Client: How does a nanobody grip a mostly helical surface where methionines and other greasy side chains lie among charged ones? The target is the phage tail tape measure protein from Clostridioides difficile, possibly just one domain of it.

Target: MIVSGGTFKTLNVPLSEANALLGILANRGLKGSEAGNSLNSIMINLTSGAGQAGVAMKELGLSAFDSNGKFKGMANVLMELKEKTKDMTEEQRTMYLSMIGGKTQISTLQALLSGVGEEIGRAS

Starting nanobody: QVQLQESGGGLVQAGGSLRLSCATSTHLNSLRRMAWFRQAPGKEREFVAVLYLVSGRTDYANSVKNRFTISRDNAKNTVYLQMNSLKPEDTAVYYCAAKLLSEMLGEGDGFPNWGQGTQVTVSS

Co-folded model of the target and the binder:
């Protein structure tokens, strides 16, 4: 269960945080390289500022980076997204999460959001 | 499809205030965003303000920051533009625009639905 180090290393994501997020996915049946690839894809989407994911983040008033341009941490970004979507209607939530995760990653994204407040706390 | 109807335009002296209304034919919870644009004679249409209806976030053109405020009234299915400290250069036809939750993903910041406009004239 080794996550590719690409995006995670570039953004200095701690190994303990990466493993905690993979644990959330494993508890929901997504394991191995599939879990790592899905997590990496979602992280790219949350941090790229481009495409449908960038539009969604802009409309929600979220950024993966703080005012100094520093990455907030994957768990923190996911917790903010969870908080911003908690009071949405099902139609609103489905639309914004599909923009961020696309059709292929929406289930992974939902799994991450369901677990980040309960199975891992804020990391920083 | 959504119908948009602007109202509240008129003649006002410099330094005065007006509130524009944009009534929608649908519940505001069916919208992603609504915006105000304006077009002065002989000029291109320009962005004024946007309200992201799900998050509540707003954004403004620099020329109107701290003078104009976009807001909503869900019970009346109406979005407003409060214009204070008006200047002759604010003279224009003001249009509201909207994008529905159901309208195509990935369209960036474009707006497929437009009202017919309301004239605002600011005299010196």
């Amino acid at each position: 269960m080794i996550v590719s180090g690409g995006t995670f290393k570039t953004l200095n994501v701690p190994l303990s945080e990466a493993n905690a997020l993979l644990g959330i996915l494993a508890n929901r049946g997504l394991k191995g390289s599939e879990a790592g690839n899905s997590l990496n894809s979602i992280m790219i989407n949350l941090t790229s500022g481009a495409g449908q994911a960038g539009v969604a983040m802009k409309e929600l008033g979220l950024s993966a980076f703080d005012s100094n341009g520093k990455f907030k941490g994957m768990a923190n970004v996911l917790m903010e997204l969870k908080e911003k979507t908690k009071d949405m209607t099902e139609e609103q939530r489905t639309m914004y999460l599909s923009m961020i995760g696309g059709k292929t990653q929406i289930s992974t994204l939902q799994a991450l959001l369901s677990g980040v407040g309960e199975e891992i706390g804020r990391a920083s | 499809q959504v119908q948009l109807q602007e109202s509240g335009g008129g003649l006002v002296q410099a330094g005065g205030s007006l509130r524009l209304s944009c009534a929608t034919s649908t519940h505001l919870n069916s919208l992603r965003r609504m915006a105000w644009f304006r077009q002065a004679p002989g000029k291109e249409r320009e962005f004024v303000a946007v309200l992201y209806l799900v998050s509540g976030r707003t954004d403004y053109a620099n020329s109107v920051k701290n003078r104009f405020t976009i807001s909503r009234d869900n019970a009346k299915n109406t979005v407003y533009l409060q214009m204070n400290s008006l200047k002759p250069e604010d003279t224009a036809v003001y249009y509201c625009a909207a994008k529905l939750l159901s309208e195509m993903l990935g369209e960036g910041d474009g707006f497929p639905n437009w009202g017919q406009g309301t004239q605002v004239t600011v005299s010196s």

Consultant: It has to cover the greasy parts without stranding the charges. Initially, the nanobody's Arg32 and Arg33 form salt bridges with the target's Glu59, while its Val54, Leu101 and Leu105 lie against a stretch of the target from Met88 to Met99. All structures and outcomes here are computed predictions, not measurements. Numbering runs sequentially along each chain, without an antibody scheme. Mutations are always in the nanobody, and each step builds on the reference, the best design so far.

Client: How does Gly106→Tyr rank against the starting reference?

Consultant: About level in predicted binding, so it is not kept. This CDR3 glycine only grazes the target's Gln52, and tyrosine finds no lasting partner. Nearby, the nanobody's Met104 gains contact with target Met95 while Leu105 loses Met95 and Met99, perhaps an even trade.

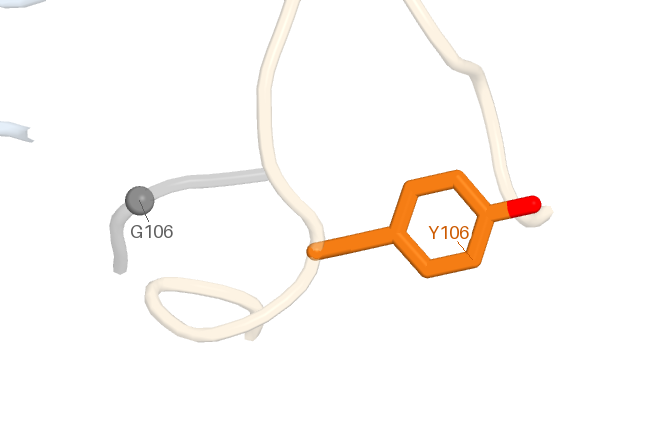
Gly106→Tyr, with the old binder overlaid on the new pose, the old residue gray and the new orange; target residues, blue in these close-ups, are too distant to draw here. In every panel, a dashed line is a polar contact in that particular model; the description keeps to bonds found in a majority of the models.

Client: Is Leu101→Tyr/Asp109→Ala an improvement?

Consultant: No, it is a predicted step backward. In CDR3, Leu101 rests against the target's Glu91 and Gln92, while Asp109 has no stable contact. The variant has no reliable pose, and the two effects cannot be separated.

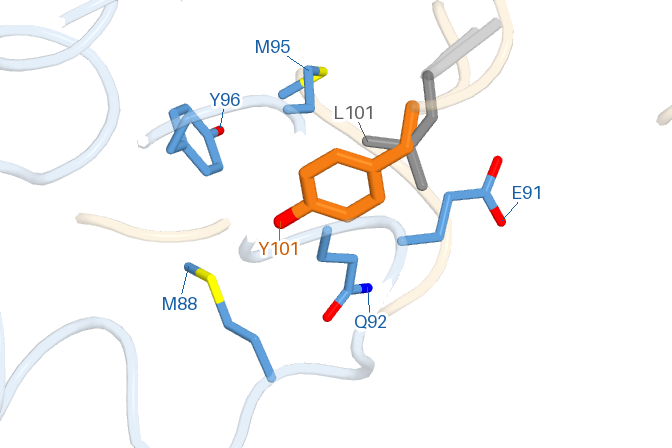
Leu101→Tyr beside target Met88, Glu91, Gln92, Met95 and Tyr96.

Client: Which way does Arg32→Trp shift affinity?

Consultant: Downward, by prediction. This CDR1 arginine pairs with the target's Glu59 and lies along Met95 and Met99. Tryptophan could offer greasy surface but no charge, which may explain why no convincing pose emerges.

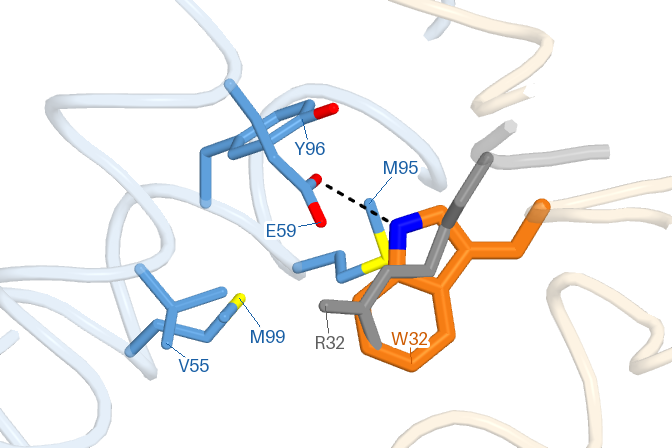
Arg32→Trp beside target Glu59, Met95 and Met99.

Client: Where does Val54→Pro/Ser55→Val rank?

Consultant: Above the reference in predicted binding, and it becomes the new one. In CDR2, proline retains valine's contacts with the target's Met88, Gln92 and Tyr96. The new Val55 still touches target Leu60 but lacks serine's hydrogen bond to the Glu59 backbone, which the nanobody's Arg57 now bonds instead. A stiffer loop or a greasier neighbor for Leu60 could help, though neither mutation can be credited alone.

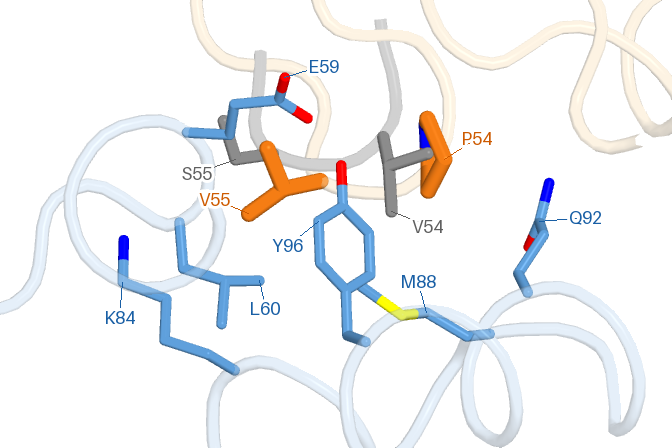
Val54→Pro/Ser55→Val beside target Glu59, Leu60, Met88, Gln92 and Tyr96.

Client: Does Asn29→Ala/Arg32→Lys improve on that?

Consultant: No, it is a large predicted setback, with no dependable pose. In the reference, CDR1's Asn29 touches the target's Thr89 and hydrogen-bonds through its backbone to Gln92. Lysine preserves Arg32's charge, so charge there does not by itself rescue this pair.

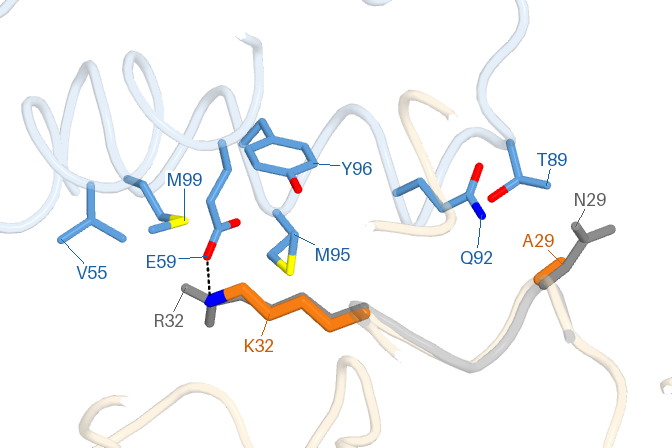
Asn29→Ala/Arg32→Lys beside target Glu59, Thr89, Gln92 and Met95.

Client: What does Arg32→Ile/Leu101→Ile do to affinity?

Consultant: It is expected to drop sharply. Isoleucine cannot reproduce Arg32's salt bridge to target Glu59, and its branching near the backbone may fit poorly where Leu101 meets target Glu91, Gln92 and Met95. Without a trustworthy pose, both explanations are tentative.

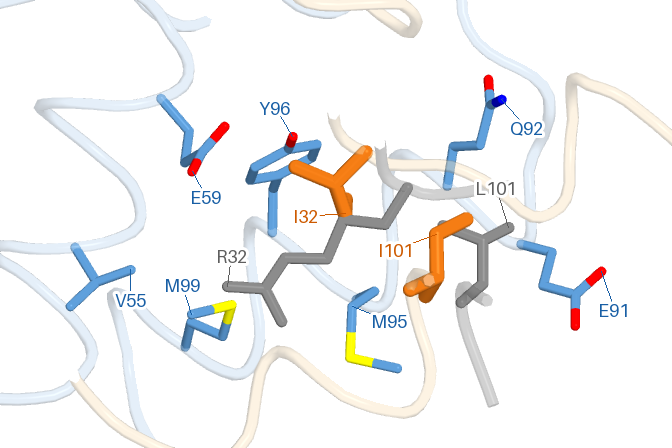
Arg32→Ile/Leu101→Ile beside target Glu59, Glu91, Gln92 and Met95.

Client: How does Arg33→Gly/Leu101→Ser compare?

Consultant: It falls below the reference in predicted binding. Glycine gives up CDR1's second salt bridge to target Glu59, and serine hardly reaches the three target residues that Leu101 covers. The nanobody's Lys99 picks up a bridge to Glu59, apparently without making up the loss.

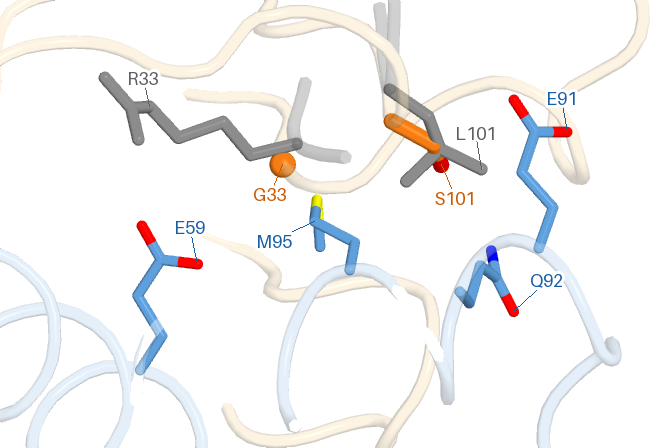
Arg33→Gly/Leu101→Ser beside target Glu59, Glu91, Gln92 and Met95.

Client: Is Pro54→Phe/Val55→Trp an improvement?

Consultant: No, predicted binding is far worse. Two compact CDR2 residues, one against the target's Met88, Gln92 and Tyr96 and the other against Leu60, become bulky aromatics. Crowding is plausible, but there is no clear pose to confirm it.

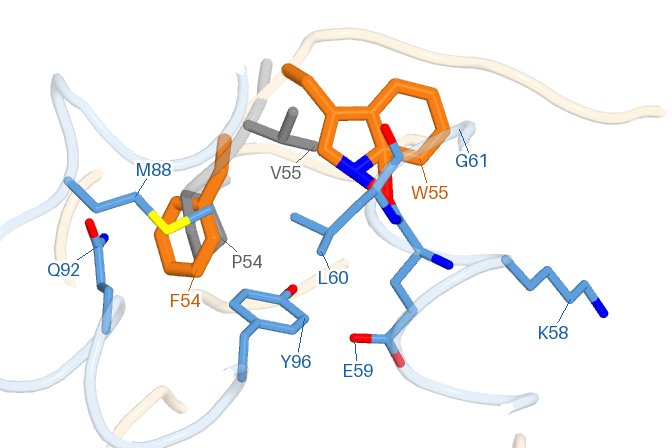
Pro54→Phe/Val55→Trp beside target Leu60, Met88, Gln92 and Tyr96.

Client: Which way does Pro54→Lys move affinity?

Consultant: Steeply down, in the prediction, and the pose becomes uncertain. The patch around target Met88 and Tyr96 accommodates valine or proline, so a long, charged side chain probably suits it badly.

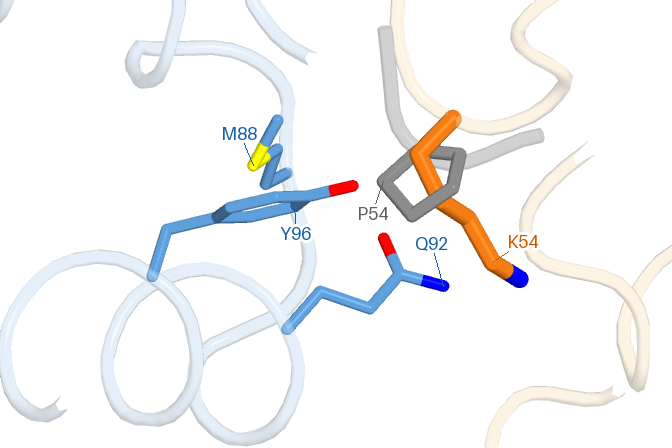
Pro54→Lys beside target Met88, Gln92 and Tyr96.

Client: Where does Leu31→Ile/Arg57→Gly stand?

Consultant: Below the reference for predicted binding, without a reliable pose. Leu31 in CDR1 has no persistent contact, whereas Arg57 in CDR2 hydrogen-bonds to the backbone of target Lys58 and Glu59 and leans on Gly61. Losing arginine is the likelier cause, though this pair cannot prove it.

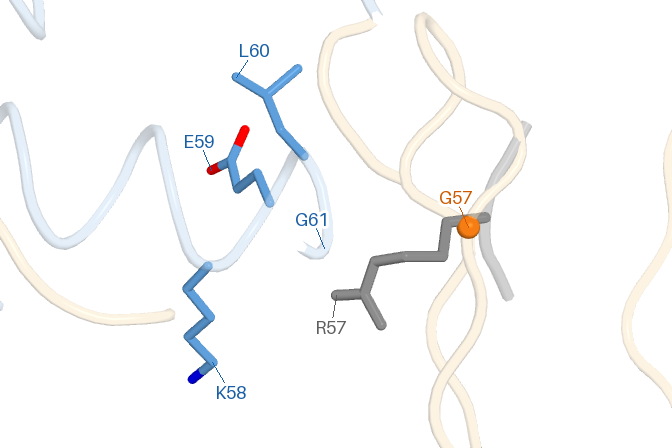
Arg57→Gly beside target Lys58, Glu59, Leu60 and Gly61.

Client: Does Arg32→Leu/Arg33→Gln make a better binder?

Consultant: No, it is predicted to be much worse, and no firm pose appears. Both arginines form salt bridges with target Glu59. Neutral replacements cannot, and may leave that carboxylate poorly compensated.

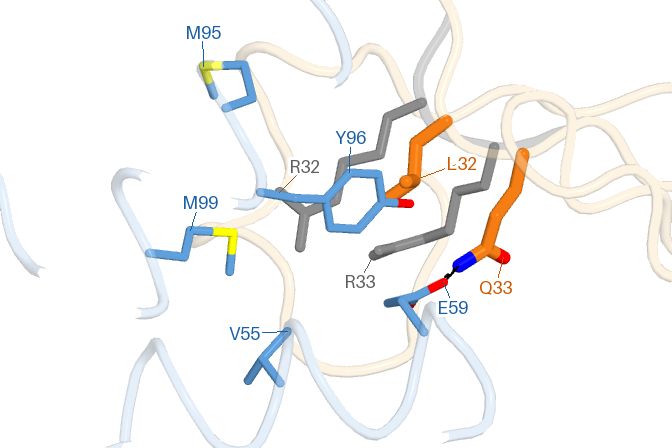
Arg32→Leu/Arg33→Gln beside target Glu59, Met95 and Met99.

Client: How does Ser102→Trp shift affinity?

Consultant: Upward, by prediction, so it joins the reference. This CDR3 serine has no stable contact. Tryptophan reaches the target's Glu91, Thr94 and Met95 and hydrogen-bonds to Glu91. A broad ring carrying a hydrogen-bond donor seems well matched to this mixed surface.

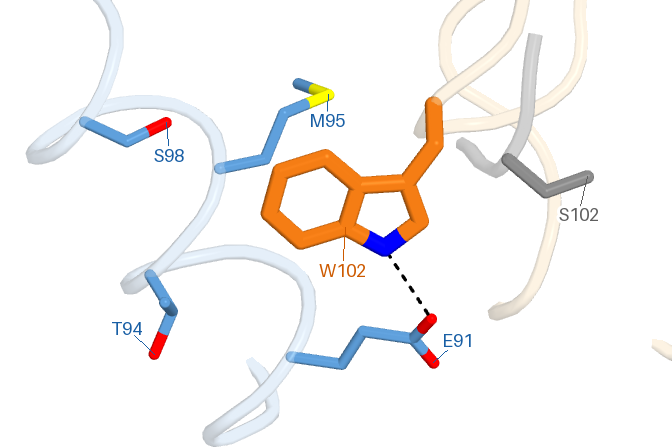
Ser102→Trp beside target Glu91, Thr94, Met95 and Ser98.

Client: How does Ser30→Lys rank?

Consultant: Above the reference in predicted binding, and it is carried forward too. Serine at this CDR1 position has no regular partner, while lysine has the length and charge to form a salt bridge with target Glu91, the likely source of the gain.

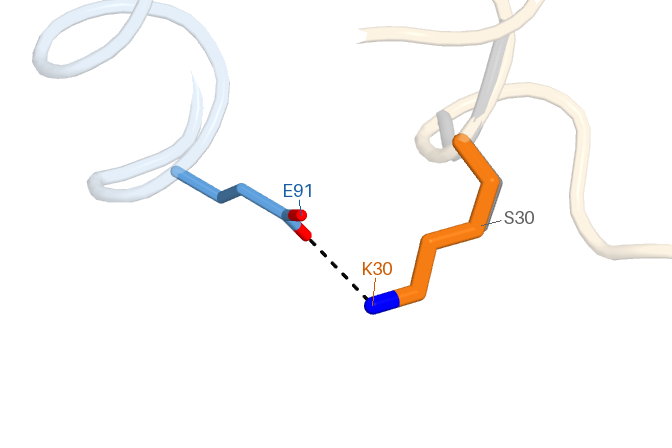
Ser30→Lys beside target Glu91.

Client: Is Leu101→Tyr, alone on this reference, an improvement?

Consultant: No, it is a large predicted step backward. Tyrosine gains a hydrogen bond to target Gln92 and still touches Met95, but loses leucine's contact with Glu91. Elsewhere, the nanobody's Asn29 leaves target Thr89, Pro54 leaves Gln92, and Trp102 loses its hydrogen bond to Glu91. The larger ring seems to disturb all three loops.

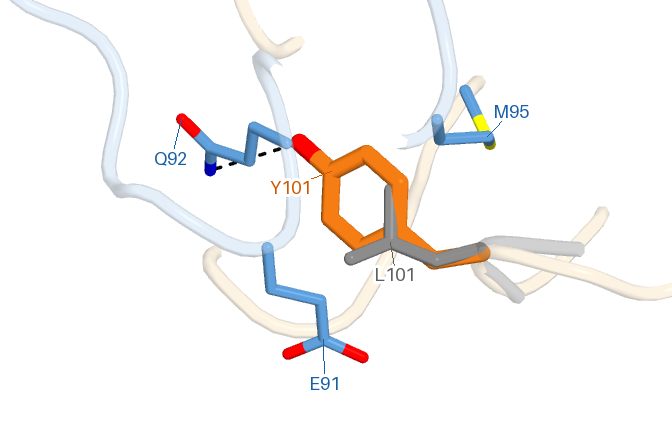
Leu101→Tyr beside target Glu91, Gln92 and Met95.

Client: Which way does Asn29→Ser/Trp102→Ser take affinity?

Consultant: Far down, according to the prediction. Ser29 keeps the backbone hydrogen bond to target Gln92 but loses Thr89. Ser102 gives up all of tryptophan's contacts, and the nanobody's Leu105 comes away from target Gln52 and Met99. Tryptophan's earlier gain suggests its removal explains at least part of this.

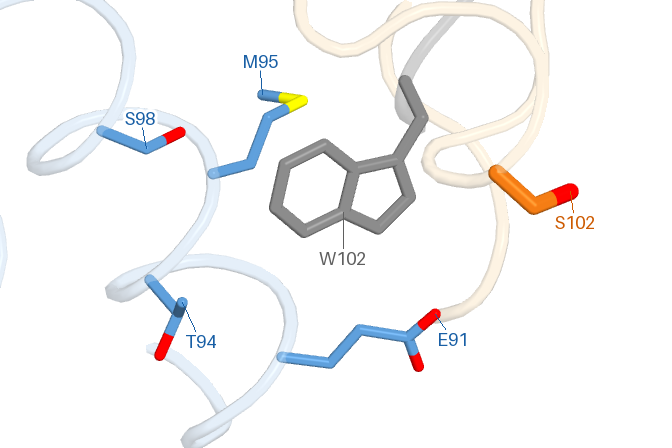
Trp102→Ser beside target Glu91, Thr94, Met95 and Ser98.

Client: Where does Arg32→Met/Leu105→His rank?

Consultant: Far below the reference in predicted binding. Methionine preserves arginine's contacts with target Met95 and Met99 but loses Glu59. In CDR3, histidine holds none of leucine's contacts with target Gln52, Met95 and Met99. Either loss could matter.

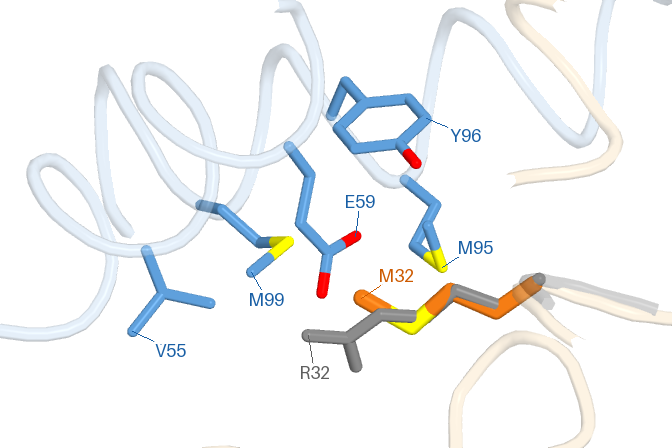
Arg32→Met beside target Glu59, Met95 and Met99.

Client: Which design comes out best overall?

Consultant: The one carrying Ser30→Lys/Val54→Pro/Ser55→Val/Ser102→Trp. It is predicted to bind far better than the start, with moderate confidence in the modelled interface.

Final nanobody: QVQLQESGGGLVQAGGSLRLSCATSTHLNKLRRMAWFRQAPGKEREFVAVLYLPVGRTDYANSVKNRFTISRDNAKNTVYLQMNSLKPEDTAVYYCAAKLLWEMLGEGDGFPNWGQGTQVTVSS

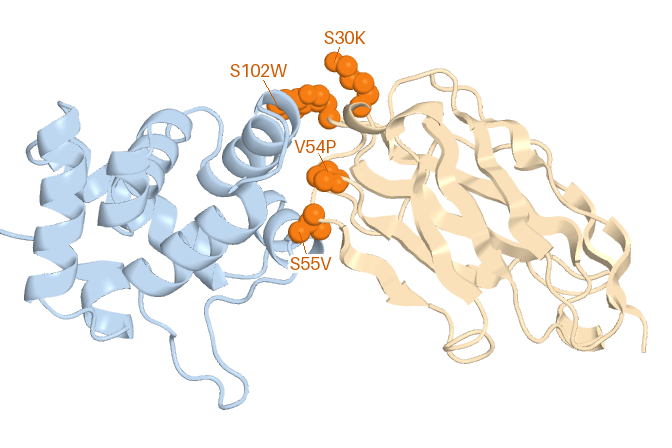
The whole final complex, with the target pale blue, the nanobody pale orange and side chains that differ from the start shown as orange spheres.

Client: What does this target want from a binder?

Consultant: The predictions favor positive partners for its two glutamates: Arg32 for Glu59 and Lys30 for Glu91. Every variant replacing Arg32 fares worse, although only tryptophan is tried alone. Arg33 is less certain, since it has no steady contact in the final model.

Around the target's Met95, they favor nonpolar cover from the nanobody's Leu101, Trp102 and Leu105, with tryptophan also donating a hydrogen bond to Glu91. In CDR2, they favor compact Pro54 against target Met88 and Tyr96, Val55 against Leu60, and Arg57 bonding to the target backbone. CDR1's Asn29 adds contact with target Thr89 and Gln92.

They disfavor lysine at nanobody position 54, paired aromatics at 54 and 55, tyrosine at 101 and loss of the charge at 32. Here, added bulk pays where an unengaged position can reach new surface, and tends to cost where a residue already fits.